Student: The target is ribonuclease VapC from Archaeoglobi, with this sequence: MKVFFDTNFLVSLIVETEFSERARKVLESYIDSDFITSINVLEEVSFILRKLMKMRNEDMVEKLRKLLEGLEIEVIEHLPLEEFFEVLREYPLLPNDALIAATCRYYGIRRIATFDEDFKRVDFLEIITEGF

The starting minibinder is: MKSKSMSAEDREEFLRANIPDGDDEHQKKAFSLYHKFQKKQKALRYALLYGDLSEEEIKKILKQMEKNEEEFLKELEEVEKNQ

Every structure here, and every gain, loss or lack of change, is computed rather than measured.

The first candidate is K28Y. The binder's K28, in helix 2, lies against the target's E16 and T17. How does tyrosine fare?

Tutor: It ranks better and becomes the reference, the design to beat. Y28 keeps both contacts and adds the target's E18. A broad ring probably covers this loop better than a flexible chain does.

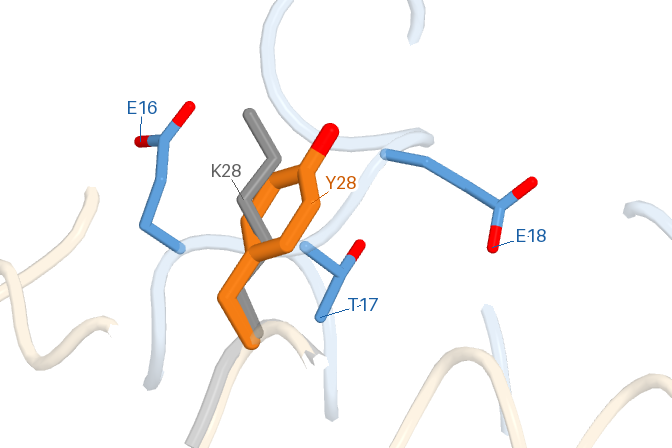
K28Y beside target E16, T17 and E18, with the old side chain gray, the new one orange and target residues blue. The close-ups each come from a single predicted structure, whose polar contacts are dashed; the discussion ignores those that don't recur across predictions.

Student: Next come M6F, F14Y, I19K and F31M. On the target, M6 touches G70 and E72; F14 covers K66, L67, G70 and L71; I19 meets L13 and L71; and F31 sits among N8, V11, T17, F19, I48, L52 and M53.

Tutor: This candidate ranks worse. Y14 keeps its partners, but F6 and K19 only graze the target, and M31 loses N8, F19 and L52. Thinner nonpolar packing is a plausible cause, though no single substitution can be blamed.

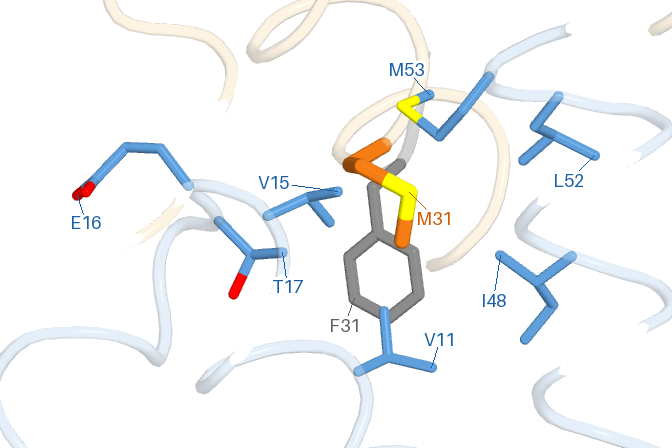
F31M with target V11, T17, I48, M53 and nearby residues.

Student: What about Y28M, replacing the ring that spans the target's E16, T17 and E18?

Tutor: It is predicted to be deleterious. Like lysine, methionine reaches only E16 and T17, which supports the idea that a ring's breadth matters. Y28 stays.

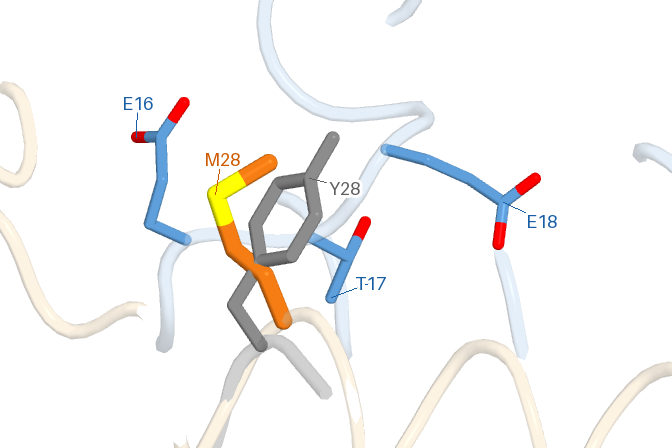
Y28M with target E16, T17 and E18.

Student: D21P and D23T change the loop after helix 1. D21 forms salt bridges with the target's K63 and K66 and backbone hydrogen bonds with I14 and K63, while D23 skims E16.

Tutor: The pair is computed to be favorable and joins the reference. P21 nestles against the target's L13, I14, V15 and E16, and T23 rests on E16. Close packing, a stiffer loop and less negative charge near that glutamate may together outweigh the lost salt bridges.

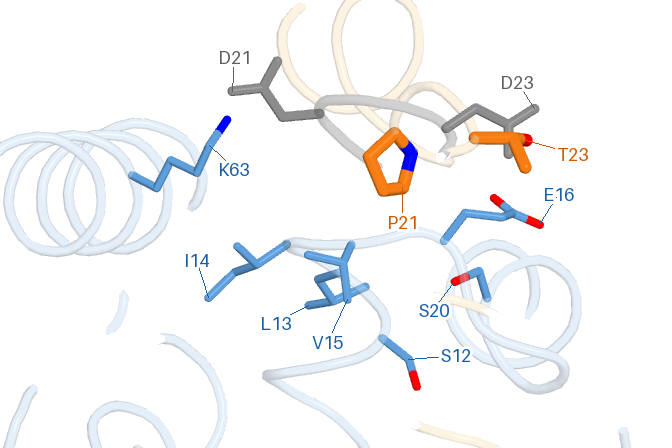
D21P and D23T near target residues S12 to E16, S20 and K63.

Student: Now R11K, L15H, F31M and H35Y. R11 hydrogen-bonds to the target's backbone at I31, S33, L71 and E72. L15 touches the target's R24, L27 and E28, F31 fills the patch around V11, and H35 meets F19.

Tutor: That ranks far worse. K11 trades the backbone bonds for a salt bridge to E72, H15 puts a polar ring against L13 and L27, and M31 again misses N8 and F19, although Y35 reaches both. F31M is a recurring suspect, but it is not isolated.

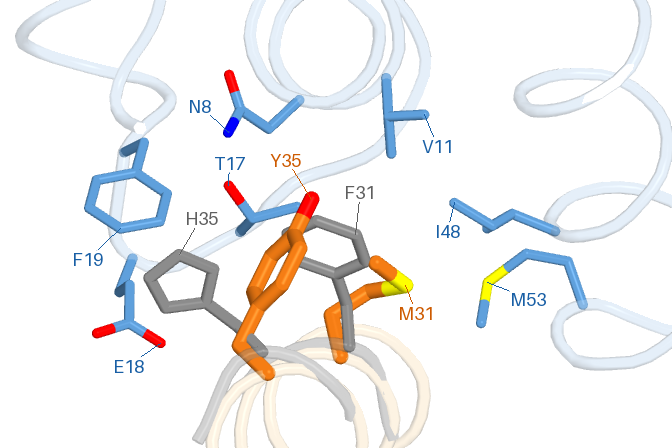
F31M and H35Y with target N8, V11, T17, F19 and their neighbors.

Student: And F14L with Y50N? F14 covers the target's K66, L67, G70 and L71, while Y50 leans on P92 and hydrogen-bonds to the L93 backbone.

Tutor: This is expected to be a weaker binder. L14 retains only G70, and N50 hardly reaches the target. Leucine may be too small to span that helical surface, though both changes remove contacts.

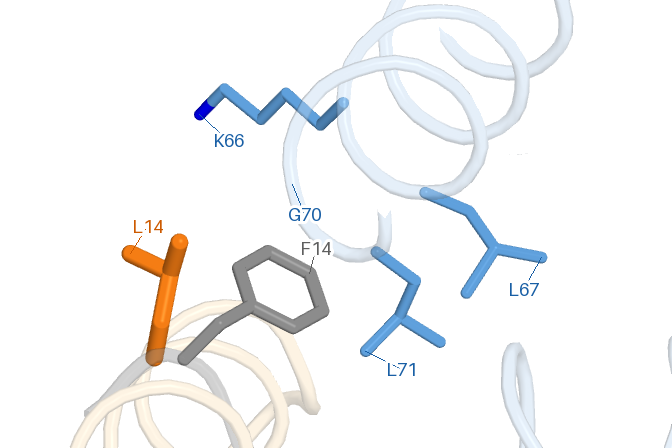
F14L with target K66, L67, G70 and L71.

Student: Take S7E, F14S, P20L and Y46F. S7 hydrogen-bonds to the target's E72, F14 covers the G70 patch, and P20 makes only glancing contacts. Y46 lies against L93, L94, D118 and R121, with hydrogen bonds to D97 and the L94 backbone.

Tutor: The set is predicted to be severely damaging. E7 brings like charge near E72, S14 almost leaves its patch, and L20 just brushes I14. Lacking a hydroxyl, F46 loses both hydrogen bonds and touches only P92 and R121. Several losses probably add up.

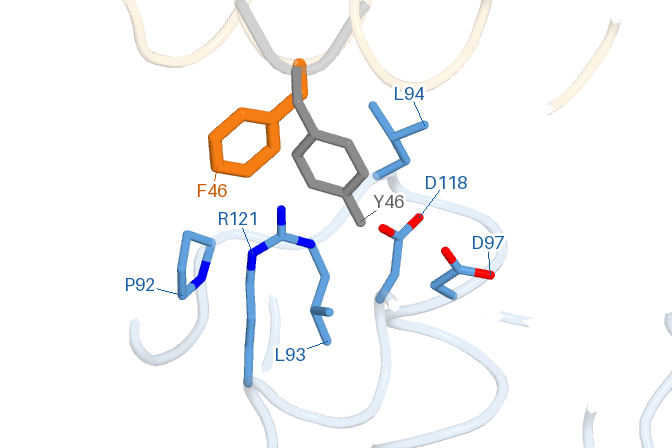
Y46F with target P92, L93, L94, D97, D118 and R121.

Student: How about N18G, F31N, Y50F and E80F? On the target, N18 hydrogen-bonds to K66, F31 sits by V11 and F19, Y50 meets P92 and L93, and E80 forms a salt bridge with K54.

Tutor: It ranks far worse, and the binder cannot be placed reliably, so there are no new contacts to read. Asparagine in a largely nonpolar site and glycine in a helix are both plausible liabilities.

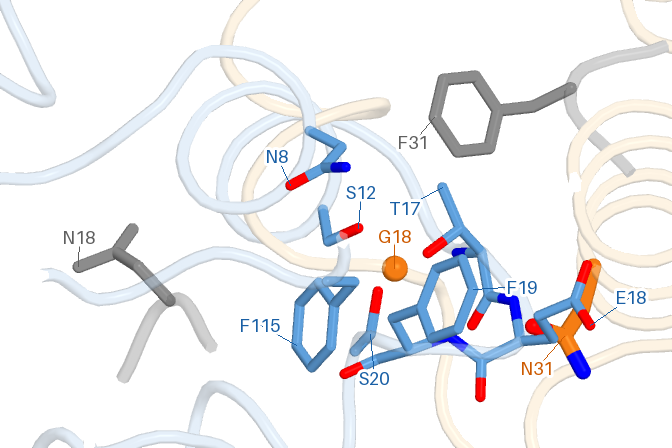
F31N and N18G overlaid on the reference pose, near target N8, S12, T17 and F19.

Student: Y34R, K42V and Y46K all lie in helix 2. Y34 rests on the target's I48 and L52, K42 forms salt bridges with D97, D116 and D118, and Y46 bonds to D97 and L94.

Tutor: They are computed to be highly unfavorable, and the binding position is again uncertain. Valine cannot pair with the aspartates, and two rings that covered nonpolar residues become charged chains. Any of these could contribute.

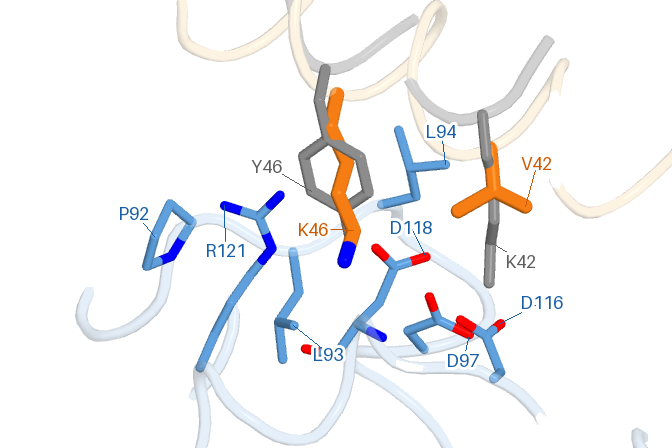
Y46K and K42V overlaid on the reference pose, near target L94, D97, D116 and D118.

Student: What of I19L and Y46E? I19 touches the target's L13 and R24, and Y46 sits among L93, L94, D97, D118 and R121.

Tutor: The candidate ranks worse. L19 keeps L13, adds L67 and bonds to R24 through its backbone. E46 gains a salt bridge with R121, but loses tyrosine's hydrogen bonds and approaches the negative D118. That exchange seems the likelier cost.

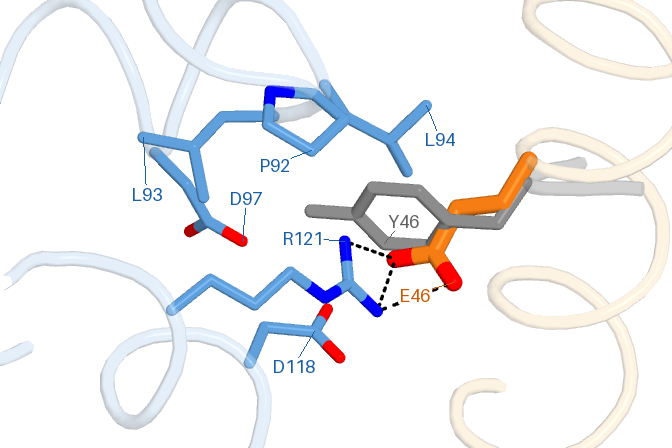
Y46E with target L93, L94, D97, D118 and R121.

Student: Consider K4R, F14K, Q27A and Y50F. K4 brushes the target's D32, F14 covers the G70 patch, Q27 hydrogen-bonds to the M53 backbone, and Y50 to that of L93.

Tutor: Expect a much weaker binder from this prediction. R4 stays peripheral, A27 and F50 keep some packing but lose their hydrogen bonds, and K14 touches only G70. Each nonaromatic residue at position 14 has shed contacts, although always alongside other changes.

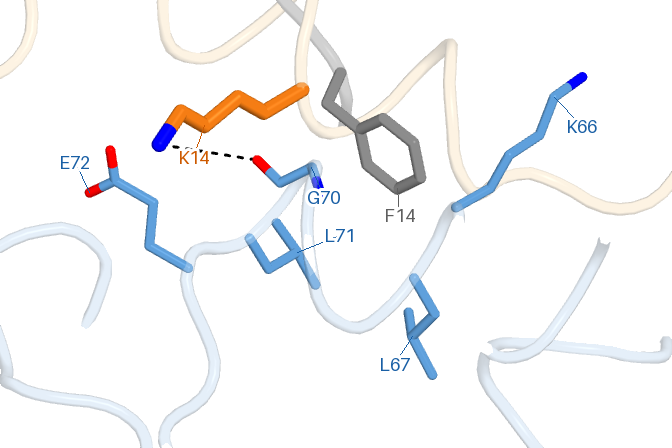
F14K with target K66, L67, G70, L71 and E72.

Student: Then L15I, G22E and H35Y. L15 contacts the target's R24, L27 and E28, G22 skims E16, and H35 lies against F19.

Tutor: Together they are predicted to be advantageous, and all enter the reference. I15 exchanges E28 for the nonpolar L71, Y35 keeps F19 and adds a hydrogen bond to the target's F115 backbone, and E22 remains marginal. The first two offer plausible explanations. H35Y also appeared in a much poorer candidate, so a group's result need not describe each member.

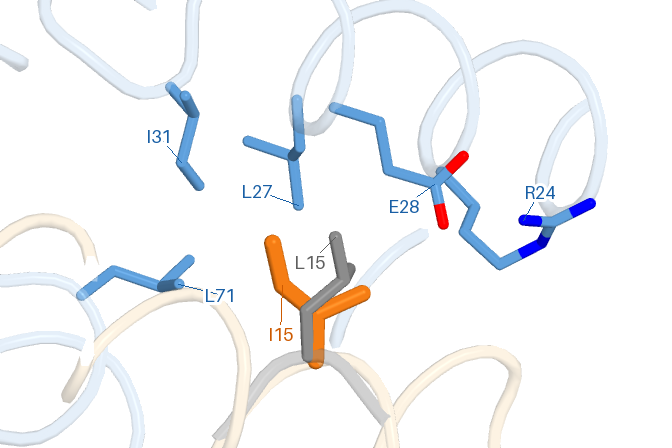
L15I with target R24, L27, E28, I31 and L71.

Student: What happens with Y28H, L76Y and E80R? Y28 spans the target's E16 to E18, while in helix 3, L76 touches L52 and E80 pairs with K54.

Tutor: The result is predicted to be neutral, so the reference stands. H28 still reaches all three loop residues and hydrogen-bonds to E16. Y76 adds bonds to the target's K51 and L52 backbone, while R80 forfeits the salt bridge. Gains and losses may cancel.

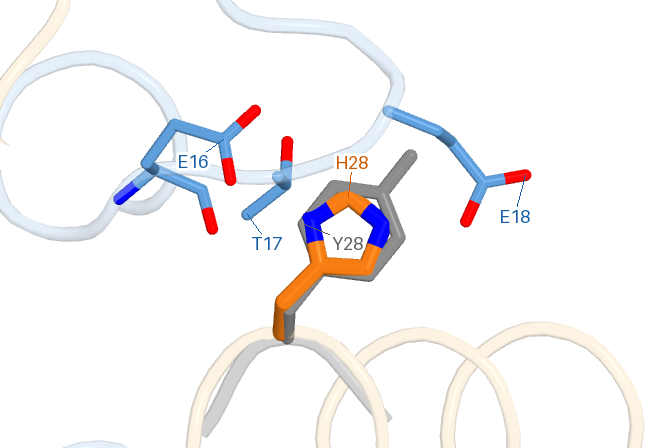
Y28H with target E16, T17 and E18.

Student: Next are R11H, P20H and F31N. R11 holds four target residues by their backbone, P20 lightly touches the region around S20, and F31 meets N8, V11, T17, F19 and M53.

Tutor: This ranks far worse, with no dependable model of the complex. Histidine probably lacks the reach for arginine's bonds, and both candidates containing F31N have lost a clear pose, which casts suspicion on it.

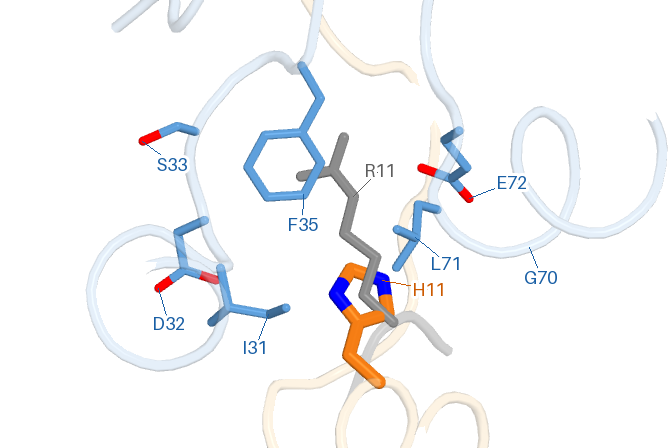
R11H overlaid on the reference pose, near target I31, S33, F35, L71 and E72.

Student: And D10E, E12D, E22Y and L76V? D10 sits near the target's like-charged E72, E12 touches I31, E22 skims E16, and L76 rests on L52.

Tutor: They are computed to be strongly unfavorable. D12 leaves I31 and nears the target's acidic E28, E10 and V76 make no lasting contact, and Y22 stays marginal. Aspartate and valine also suit helices less well, but the contacts alone hardly explain so large a drop.

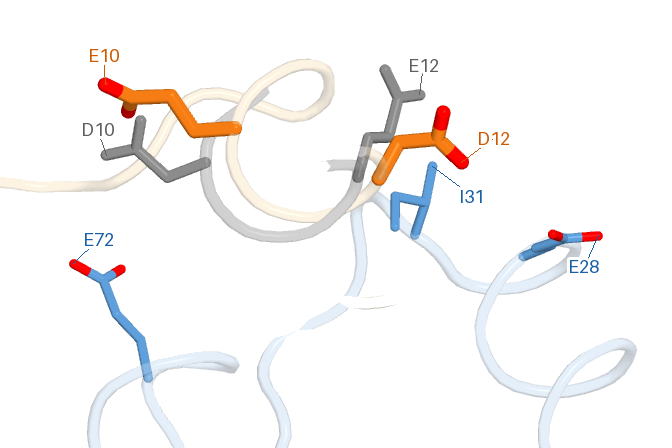
E12D and D10E with target E28, I31 and E72.

Student: Now K2R, Y50K, L62E and N82A. Only Y50 has steady target contacts, with P92 and the L93 backbone.

Tutor: This candidate ranks better and becomes the reference. None of the new residues holds onto the target, but the binder's L49 now lies against P92 and L93. It may compensate for the tyrosine, though the contacts leave the gain largely unexplained.

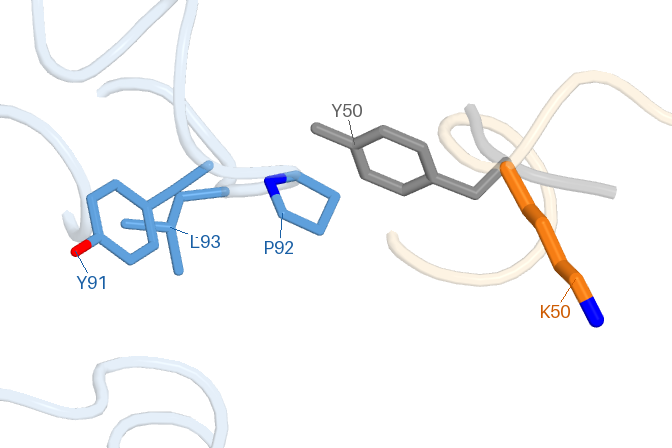
Y50K with target Y91, P92 and L93.

Student: How do F31T and Y34M fare? F31 meets the target's N8, V11, T17, F19 and M53, and Y34 rests on I48 and L52.

Tutor: They are predicted to be deleterious. M34 keeps both partners, whereas T31 retains only T17 and picks up V15 and L52. The binder's S32 also loses its hydrogen bond to E18. Threonine is probably too small for the space the ring fills.

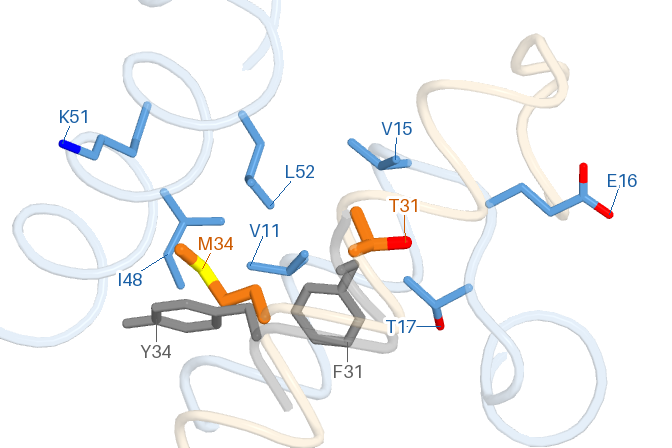
F31T and Y34M with target V11, V15, T17, I48 and L52.

Student: What about R11K with F14Y? R11 bonds to the target's backbone at I31, S33, L71 and E72, and F14 covers K66, L67, G70 and L71.

Tutor: The pair is predicted to be tolerated, ranking about level, and the reference is kept. K11 preserves the packing and the bonds to I31 and S33, and Y14 covers the same four residues. Both substitutions appeared in poorer candidates, where their companions may have mattered more.

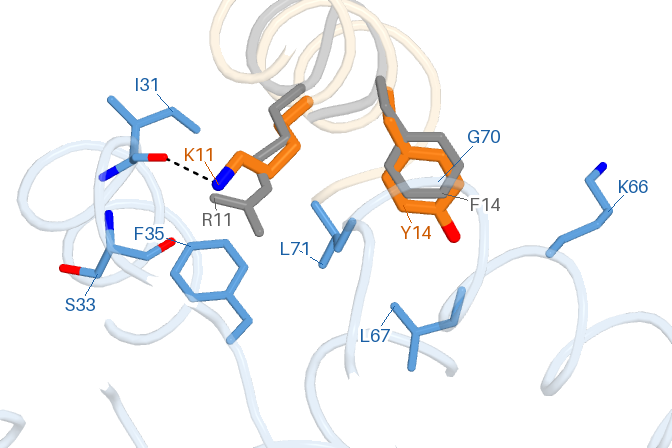
R11K and F14Y with target I31, S33, F35, K66, L67, G70 and L71.

Student: Which design is best overall?

Tutor: The one carrying K2R, L15I, D21P, G22E, D23T, K28Y, H35Y, Y50K, L62E and N82A. It ranks far better than the start, and its predicted interface is confident: MRSKSMSAEDREEFIRANIPPETDEHQYKAFSLYYKFQKKQKALRYALLKGDLSEEEIKKIEKQMEKNEEEFLKELEEVEKAQ

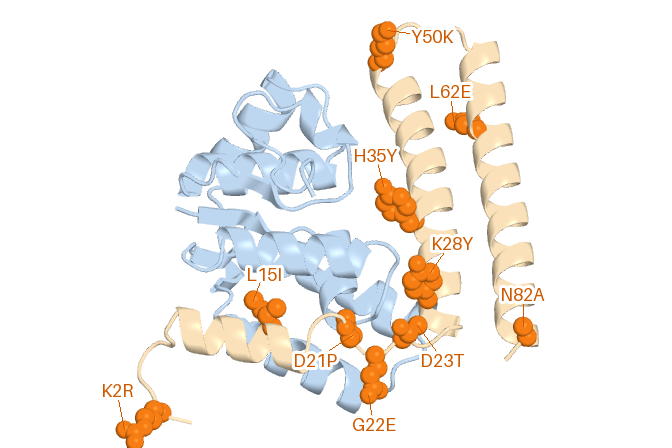
The final complex, with the target pale blue, the binder pale orange and changed side chains as orange spheres.

Student: What does this target want from a binder?

Tutor: Mostly judging from grouped substitutions, the predictions favor a long, positive hydrogen-bond donor at binder position 11, facing the target's backbone around I31 and S33. They favor an aromatic ring at 14 over L67, G70 and L71, and a nonpolar residue at 15 against L27. In the loop, P21 and T23 together suit the target's L13 to E16.

Along helix 2, they favor a ring at 28 across the target's E16 to E18, the one preference tested in isolation, and phenylalanine at 31 by V11 and F19. The best design also uses Y34 against I48 and L52, Y35 to reach the F115 backbone, K42 to pair with D97, D116 and D118, and Y46 to combine packing with hydrogen bonds to L94 and D97. Tyrosine at 50 appears dispensable.

The predictions argue against nonaromatic residues at 14 and 31, replacing K42 or Y46, and bringing acidic side chains close to the target's E28 or D118.